A binder for this site on bacterial dTDP-4-dehydrorhamnose 3,5-epimerase has to satisfy several kinds of chemistry at once. The edge of a β-strand offers backbone groups for hydrogen bonding, aromatic and leucine side chains nearby offer nonpolar surface to cover, and charged residues around them need either a partner or continued access to water. The binder considered here is a 68-residue miniprotein. All structures and effects on binding are computed rather than measured, and are best read as plausible guesses.

The target sequence is: MEFLPTKLSGCSLIRMQPVGDSRGYFVRTFCAREFSEHGIEPHLAQASYSFNARRGTLRGLHFQAAPAMEDKLVRCIRGAIFDVMVDIRPGSPTFGDWVGYELSDSNHLQLHSVRGFAHGFQALTDDCIVAYHIAQFYEADKSAGIRWDDPDIGVEWPLEPTDQSPRDLQLPLLKDIDQERLMPY

The starting design is: MKEKIEEGNVEIDVEDNGKKVVIRVEIESDSDEDWKLAMREVSKIIRETPKGQPVMVFIRELPRRRRR

Co-folded model of the target and the binder:
Amino acid sequence: MEFLPTKLSGCSLIRMQPVGDSRGYFVRTFCAREFSEHGIEPHLAQASYSFNARRGTLRGLHFQAAPAMEDKLVRCIRGAIFDVMVDIRPGSPTFGDWVGYELSDSNHLQLHSVRGFAHGFQALTDDCIVAYHIAQFYEADKSAGIRWDDPDIGVEWPLEPTDQSPRDLQLPLLKDIDQERLMPY
Amino acid sequence: MKEKIEEGNVEIDVEDNGKKVVIRVEIESDSDEDWKLAMREVSKIIRETPKGQPVMVFIRELPRRRRR
């Protein structure tokens, strides 16, 4: 795998390298050794995927509150998404800054963040399947988030949202989140 | 401001409106060399982008064109 820095320290772009023949291809999506060699958490606690029926479906921005913070690896295994990581570490020189990357079944890219980031994405195609490798267990009482349209973060979503959960629409603005819930830089 | 970088099978369009930078990469090849070239150019653009200015990156692999 090829590991590339993003504009945010602790957020890495990962290029997977498919190996192919006439049947199709094989691609390794996770390697504990390669991750460890690049300073990325090599442990997997939970692996999941989501199905996103409509182009423009928007999920996020999500995180788990301290002390149950998540290292998160994200890829799109069917279709394409615009994937976003937001630095929410108090004291970070990039606090409130974000990056966005197209992840797709054809570009073979993954986005990884250390703890202290919020995550969201928008489906760029219908019938998207998004896969997650997370180095923390889900804890319902630590599940948290930030409004996708937070004006201080200013994420530029490529499409009008077509489907969002009621919970995501009621998430707070970053300024209104108790900083004790966030991981300091 | 708009810039275009073309090299072989890689085209990179950069749009900087002072508030954000949008990088659009189109690759007409599945060669590892072209992908490494594309990723190096994207990384350079990101490093040259001012602190606090968000960067959006769109990367698409296009069908190969026939060579003449």

In the starting model, the binder's fourth strand pairs with the target's strand edge. Binder Val55 and Val57 make backbone hydrogen bonds with target Gly100 and Glu102, while binder Met56 and Phe58 lie against target Phe82. The binder's first helix reaches target Leu4 and Arg15, and the loop after it meets target Lys7. Each mutant is made from, and compared with, the working design, meaning the best design found up to that point.

The first mutant, K51E, changes a loop lysine that rests against target Pro93 and hydrogen bonds to its backbone. It is predicted to bind better and becomes the working design. Glu51 gives up the Pro93 contact and only grazes target Lys7. Since direct contact is lost, the benefit may be electrostatic, with a positive charge removed from the neighbourhood of the target's lysine.

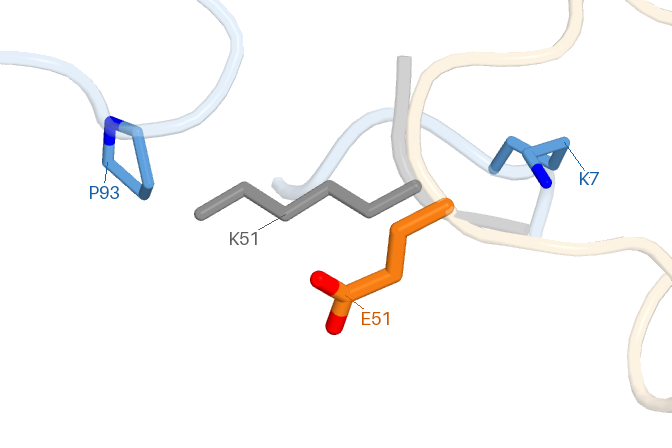
The K51E replacement is shown with target Lys7 and Pro93, with the old side chain in gray, the new one in orange and target residues in blue. Each close-up shows one of several predicted models, with close polar atoms joined by dashes; a bond that most other predictions lack is treated as absent in the text.

In the binder's helix, W35Y replaces a tryptophan that lies against target Arg15 and Asn107. This mutant is predicted to bind worse, so Trp35 stays. Tyrosine keeps both contacts and adds a hydrogen bond to the backbone of target Ser106. In this setting the added bond perhaps fails to make up for the smaller ring, although the contacts give no clear reason.

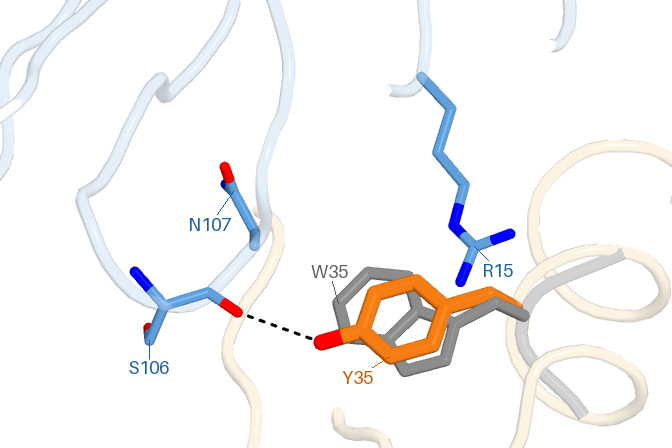
W35Y is shown with target Arg15, Ser106 and Asn107.

K20I+I59V alters two separate places. Binder Lys20 forms a salt bridge with target Glu156, while binder Ile59 touches target Leu109 and hydrogen bonds through its backbone to target Asn107. The pair is predicted to bind far worse and is dropped. Ile20 contacts target Trp98 and Glu156 but cannot form the salt bridge, and Val59 keeps the backbone bond while touching Asn107 and Leu109. Loss of the charge pair is a plausible cause, but it cannot be separated from the shortening of residue 59.

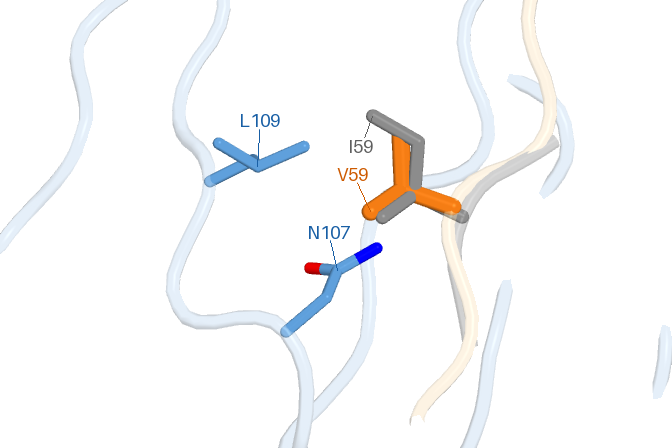
The I59V replacement appears beside target Asn107 and Leu109.

M39E puts a glutamate in place of the helix methionine that sits against target Leu4. The mutant is predicted to bind far worse, and Met39 is retained. No reliable arrangement of the complex emerges, so the glutamate's contacts are unknown. A likely difficulty is that a carboxylate pressed against leucine would shed water without compensation from that nonpolar surface.

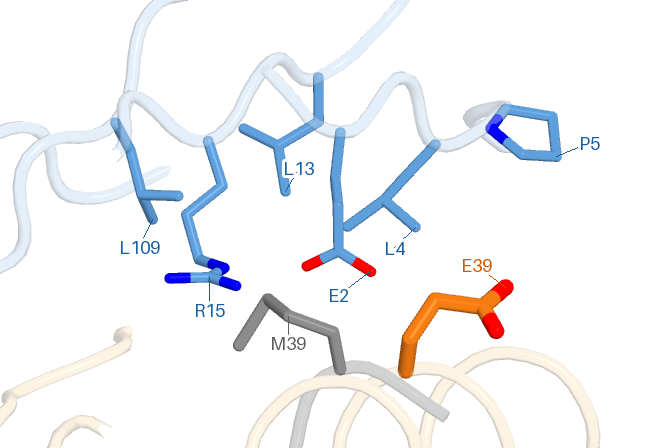
M39E is shown among target Glu2, Leu4, Pro5, Leu13, Arg15 and Leu109.

Binder Lys36, which only brushes target Glu2, Arg15 and Gln17, becomes arginine in K36R. Predicted binding is worse, and the lysine stays. Arg36 remains in marginal contact with Glu2 and Gln17 and no longer reaches Arg15. Such faint contacts do not explain the result.

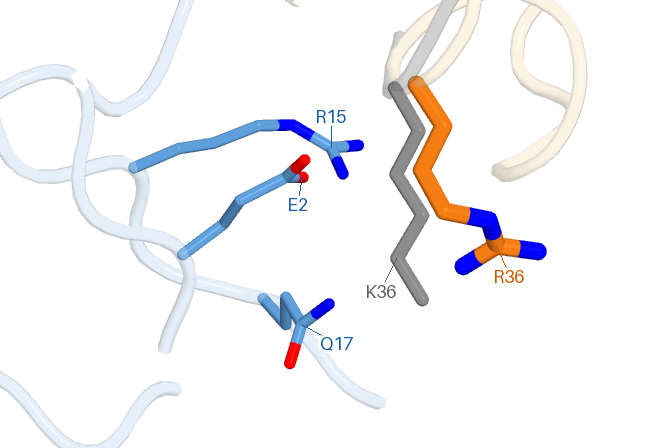
K36R is shown near target Glu2, Arg15 and Gln17.

V42L enlarges a helix residue that has no consistent contact with the target. This mutant is predicted to bind better, and Leu42 joins Glu51 in the working design. The leucine just reaches target Leu13, and binder Met39 now lies against target Arg15 as well as Leu4. The extra carbon may fill space beside the target's leucines or settle the helix a little differently against them.

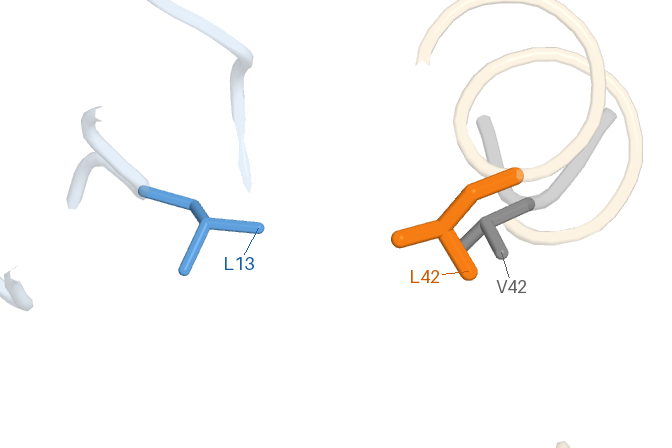
V42L is shown opposite target Leu13.

W35Y is now made with Leu42 present, again replacing a tryptophan that contacts target Arg15 and Asn107. The mutant is predicted to bind about as well as the working design and is not adopted. Tyr35 keeps both contacts, this time without the bond to target Ser106, and binder Asp32 gains a hydrogen bond to target Gln17. That bond may offset the smaller ring, whose cost seems to depend on the rest of the helix.

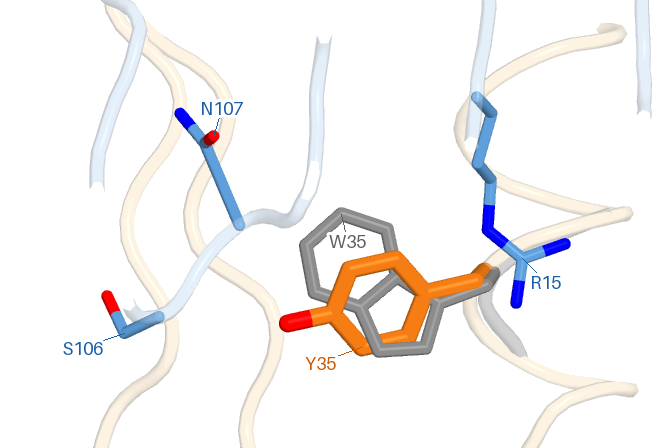
Target Arg15, Ser106 and Asn107 are drawn around W35Y.

E51D+P54L changes two binder loop residues, Glu51 at the fringe of target Lys7 and Pro54 against target Trp98. Together they give a design predicted to bind worse, and neither is kept. Asp51 forms a salt bridge with Lys7, and Leu54 touches target Asp97 as well as Trp98, so the contacts alone would suggest a gain. A bulkier residue at 54 might disturb the entry into the binder's strand, but neither replacement is tested alone.

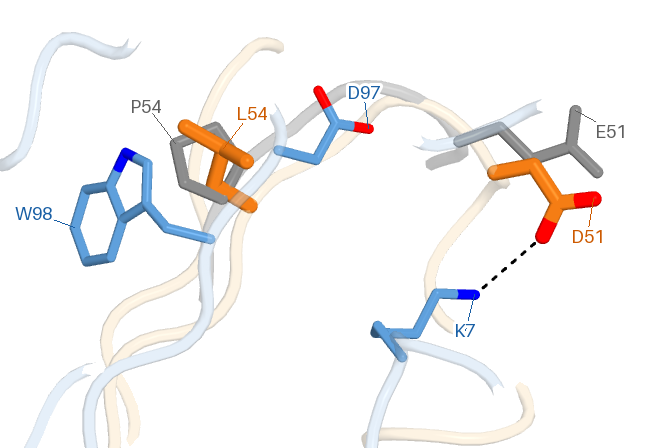
P54L and E51D are shown with target Lys7, Asp97 and Trp98.

In Q53Y+M56A, the binder's original glutamine lightly touches target Lys7, and its methionine spans target Phe82, Trp98 and Glu156. The mutant is predicted to bind worse and is set aside. Tyr53 makes no more contact with Lys7 than glutamine does. Ala56 still meets both aromatic rings but loses Glu156, while binder Lys20 gains contact with Trp98. Thinner coverage of the aromatic patch is a reasonable explanation, though the tyrosine may also contribute.

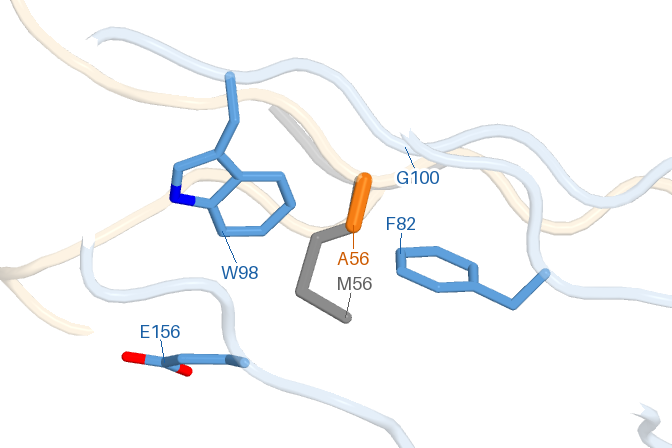
M56A is shown with target Phe82, Trp98, Gly100 and Glu156.

P54G removes the proline ring that rests on target Trp98. Predicted binding is essentially unchanged, and Pro54 remains. Glycine scarcely reaches Trp98, but the backbone of binder Gly52 gains a hydrogen bond to target Asp97, and binder Ile46 meets target Thr6. A more flexible loop may recover elsewhere what it loses at the tryptophan.

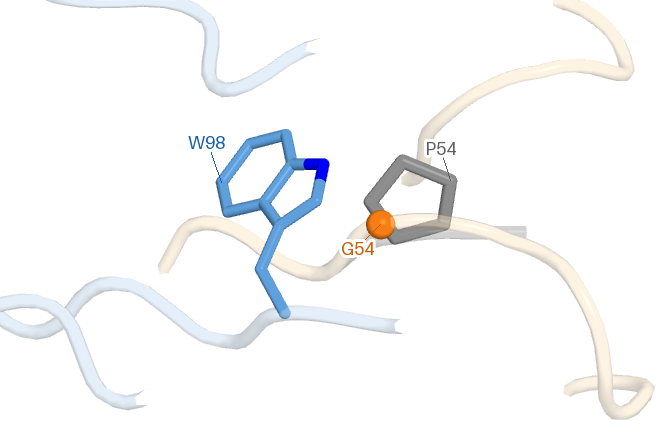
P54G is shown next to target Trp98.

M39F introduces an aromatic ring where the binder's methionine touches target Leu4 and Arg15. The mutant is predicted to bind about equally well, leaving the working design as it is. Phe39 contacts target Glu2, Leu4, Leu13, Arg15 and Leu109, and binder Lys36, Leu42 and Thr49 gain contacts with target Glu2, Leu4 and Lys7, respectively. The wider footprint may be offset by the cost of accommodating a rigid ring.

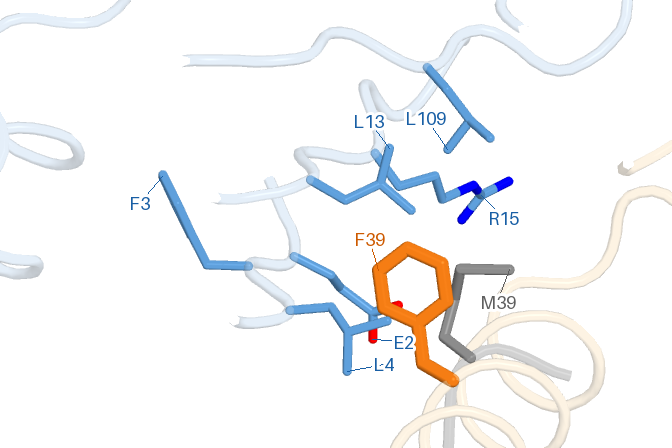
M39F is shown among target Glu2, Phe3, Leu4, Leu13, Arg15 and Leu109.

W35Y+Q53E replaces both the tryptophan lying against target Arg15 and Asn107 and the glutamine that skims target Lys7. This combination is predicted to bind better, and both replacements enter the working design. Tyr35 keeps only the Arg15 contact, and binder Asp32 again bonds to target Gln17. The backbone of Glu53 now hydrogen bonds to Lys7, while the backbone of binder Thr49 ceases to. Because W35Y alone is neutral on the same background, the gain probably comes from Q53E, either by itself or together with the tyrosine. An additional negative charge may help the loop hold the target's lysine.

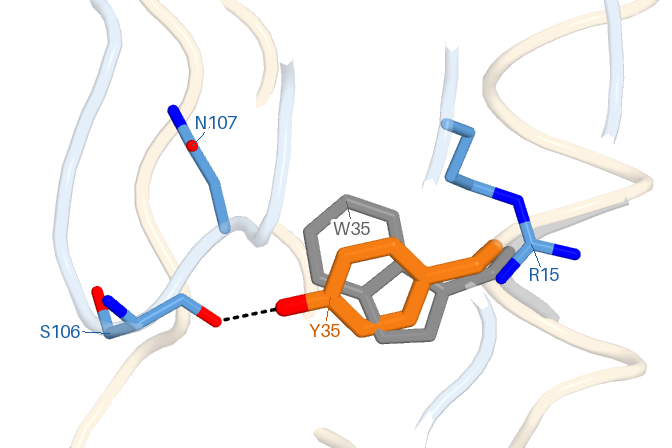
The W35Y replacement appears with target Arg15, Ser106 and Asn107.

K19R exchanges one basic residue for another at a binder loop position with no lasting target contact. The mutant is predicted to bind much as before and is not carried forward. Arg19 forms a salt bridge with target Glu156. That carboxylate already pairs with binder Lys20, so a second partner may have little to add.

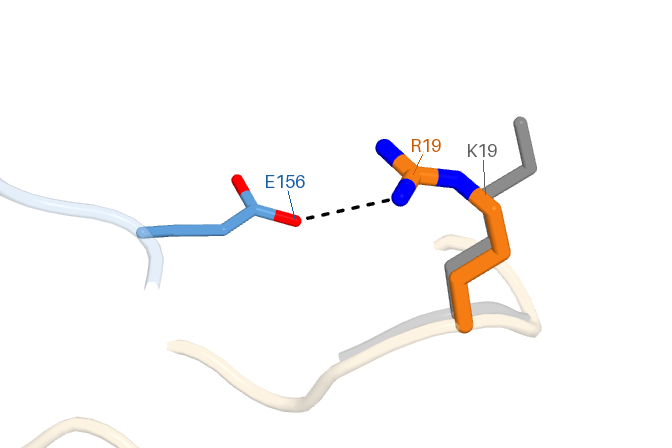
K19R is shown with target Glu156.

M39F is next made in the design carrying Tyr35 and Glu53, where the methionine touches only target Leu4. Here it is predicted to bind far worse, and Met39 stays. The ring again meets target Glu2, Leu4, Leu13, Arg15 and Leu109, and binder Leu42 again reaches Leu4, so these contacts do not account for the different outcome. One possibility is that Tyr35, a helical turn away and also against Arg15, leaves the ring less freedom to settle. A replacement tolerated in one design need not be tolerated in a close relative.

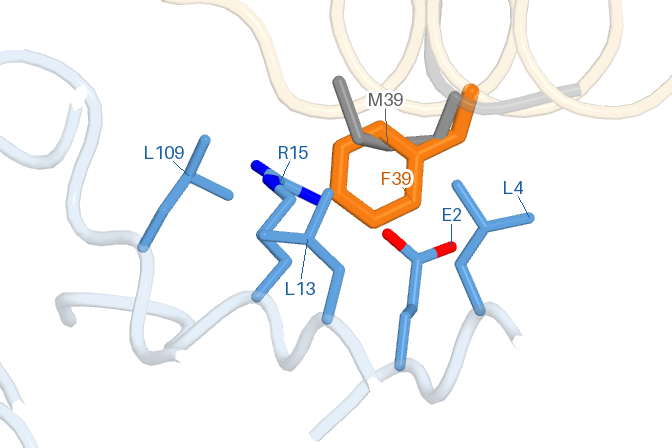
Target Glu2, Leu4, Leu13, Arg15 and Leu109 are drawn around M39F.

P54I puts a β-branched side chain in place of the proline against target Trp98. The result is predicted to bind far worse and is discarded. Ile54 still contacts Trp98, but the bonding around target Lys7 changes. Binder Glu53 loses its backbone hydrogen bond, and binder Thr49 trades its side-chain bond for a backbone bond and closer packing. With glycine neutral and the leucine-containing pair unfavorable on an earlier background, bulk at this position may distort the loop.

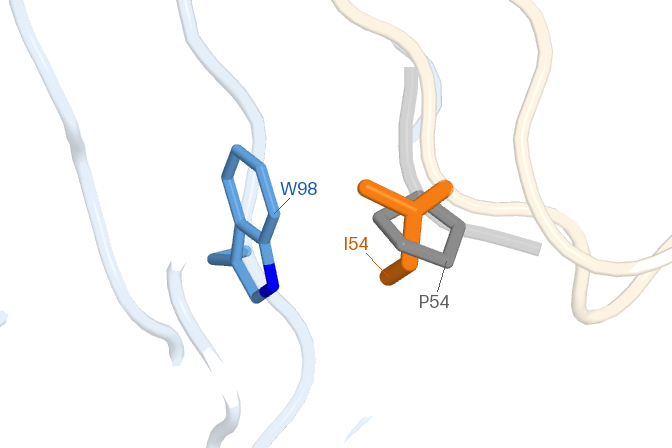
P54I is shown beside target Trp98.

L37E+M39F changes a helix leucine that makes no regular target contact, along with the methionine on target Leu4. This mutant is predicted to bind far worse, and neither replacement is kept. Glu37 stays clear of the target, Phe39 touches only target Arg15 and Leu109, and binder Asp32 loses its bond to target Gln17. M39F alone has a similarly large effect on this background and could explain the loss, which Glu37 does not repair.

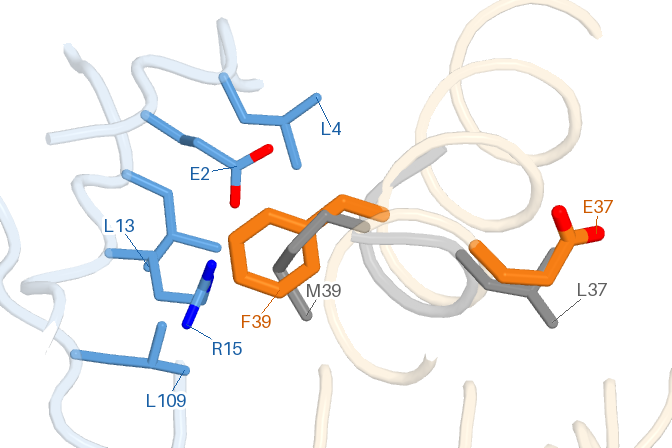
M39F and L37E are shown with target Glu2, Leu4, Leu13, Arg15 and Leu109.

D30S removes a negative charge from a binder loop residue that does not steadily engage the target. Binding is predicted to be about the same, and Asp30 is retained. Ser30 likewise makes no stable contact, so the position probably lies too far from the interface for this change to matter.

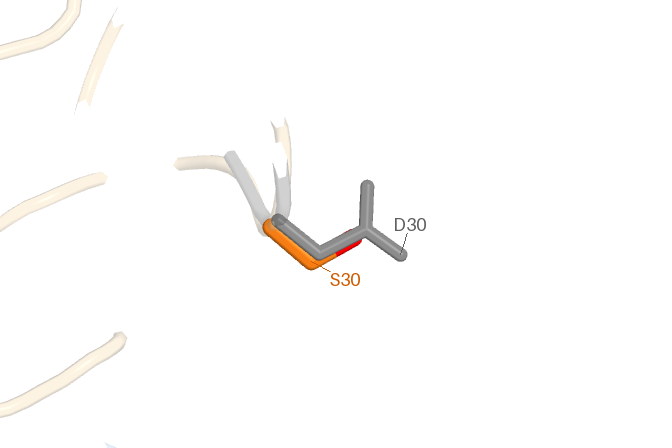
D30S is shown with no target residue close enough to be drawn.

The best design overall is K51E+V42L+W35Y+Q53E. It is predicted to bind far better than the starting design, and its interface is modelled with confidence.

Its sequence is: MKEKIEEGNVEIDVEDNGKKVVIRVEIESDSDEDYKLAMRELSKIIRETPEGEPVMVFIRELPRRRRR

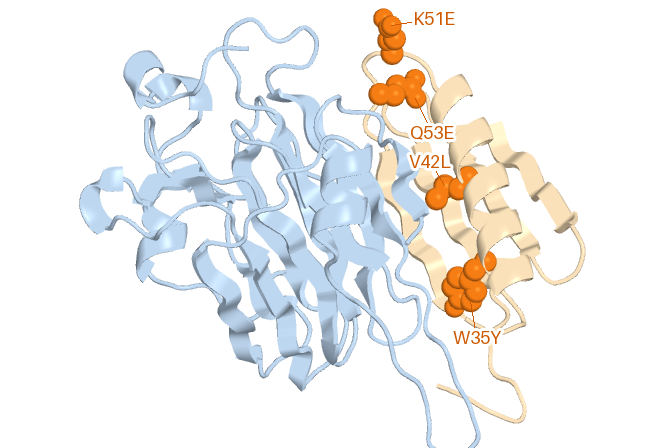
The whole final complex is shown with the target in pale blue, the binder in pale orange and the side chains that differ from the start as orange spheres.

The predictions favor a binder that pairs a strand with target Gly100 and Glu102, here through Val55 and Val57, and covers the adjoining surface with nonpolar side chains. Binder Met56 lies over target Phe82 and Trp98, binder Phe58 over Phe82, and binder Ile59 against target Leu109. At the margins, binder Lys20 pairs with target Glu156 and binder Asp32 with target Arg15. Mutants that shrink residue 56, or shorten residue 59 while removing the charge at 20, are predicted to bind worse, although this evidence comes only from double replacements.

On the binder's helix, the predictions favor flexible, nonpolar methionine at 39 against target Leu4, leucine at 42 near target Leu13, and lysine over arginine at 36. An aromatic residue at 35 covers target Arg15, with the choice of ring depending on context. Glutamate at 39 is disfavored, and phenylalanine there is at best neutral. Around target Lys7, the favored binder loop carries glutamates at 51 and 53, offers backbone hydrogen bonds, and keeps a compact residue such as proline at 54, avoiding bulky branched side chains. Extra contacts or salt bridges do not by themselves improve predicted binding, so each addition has to be judged by how it fits the interactions already present.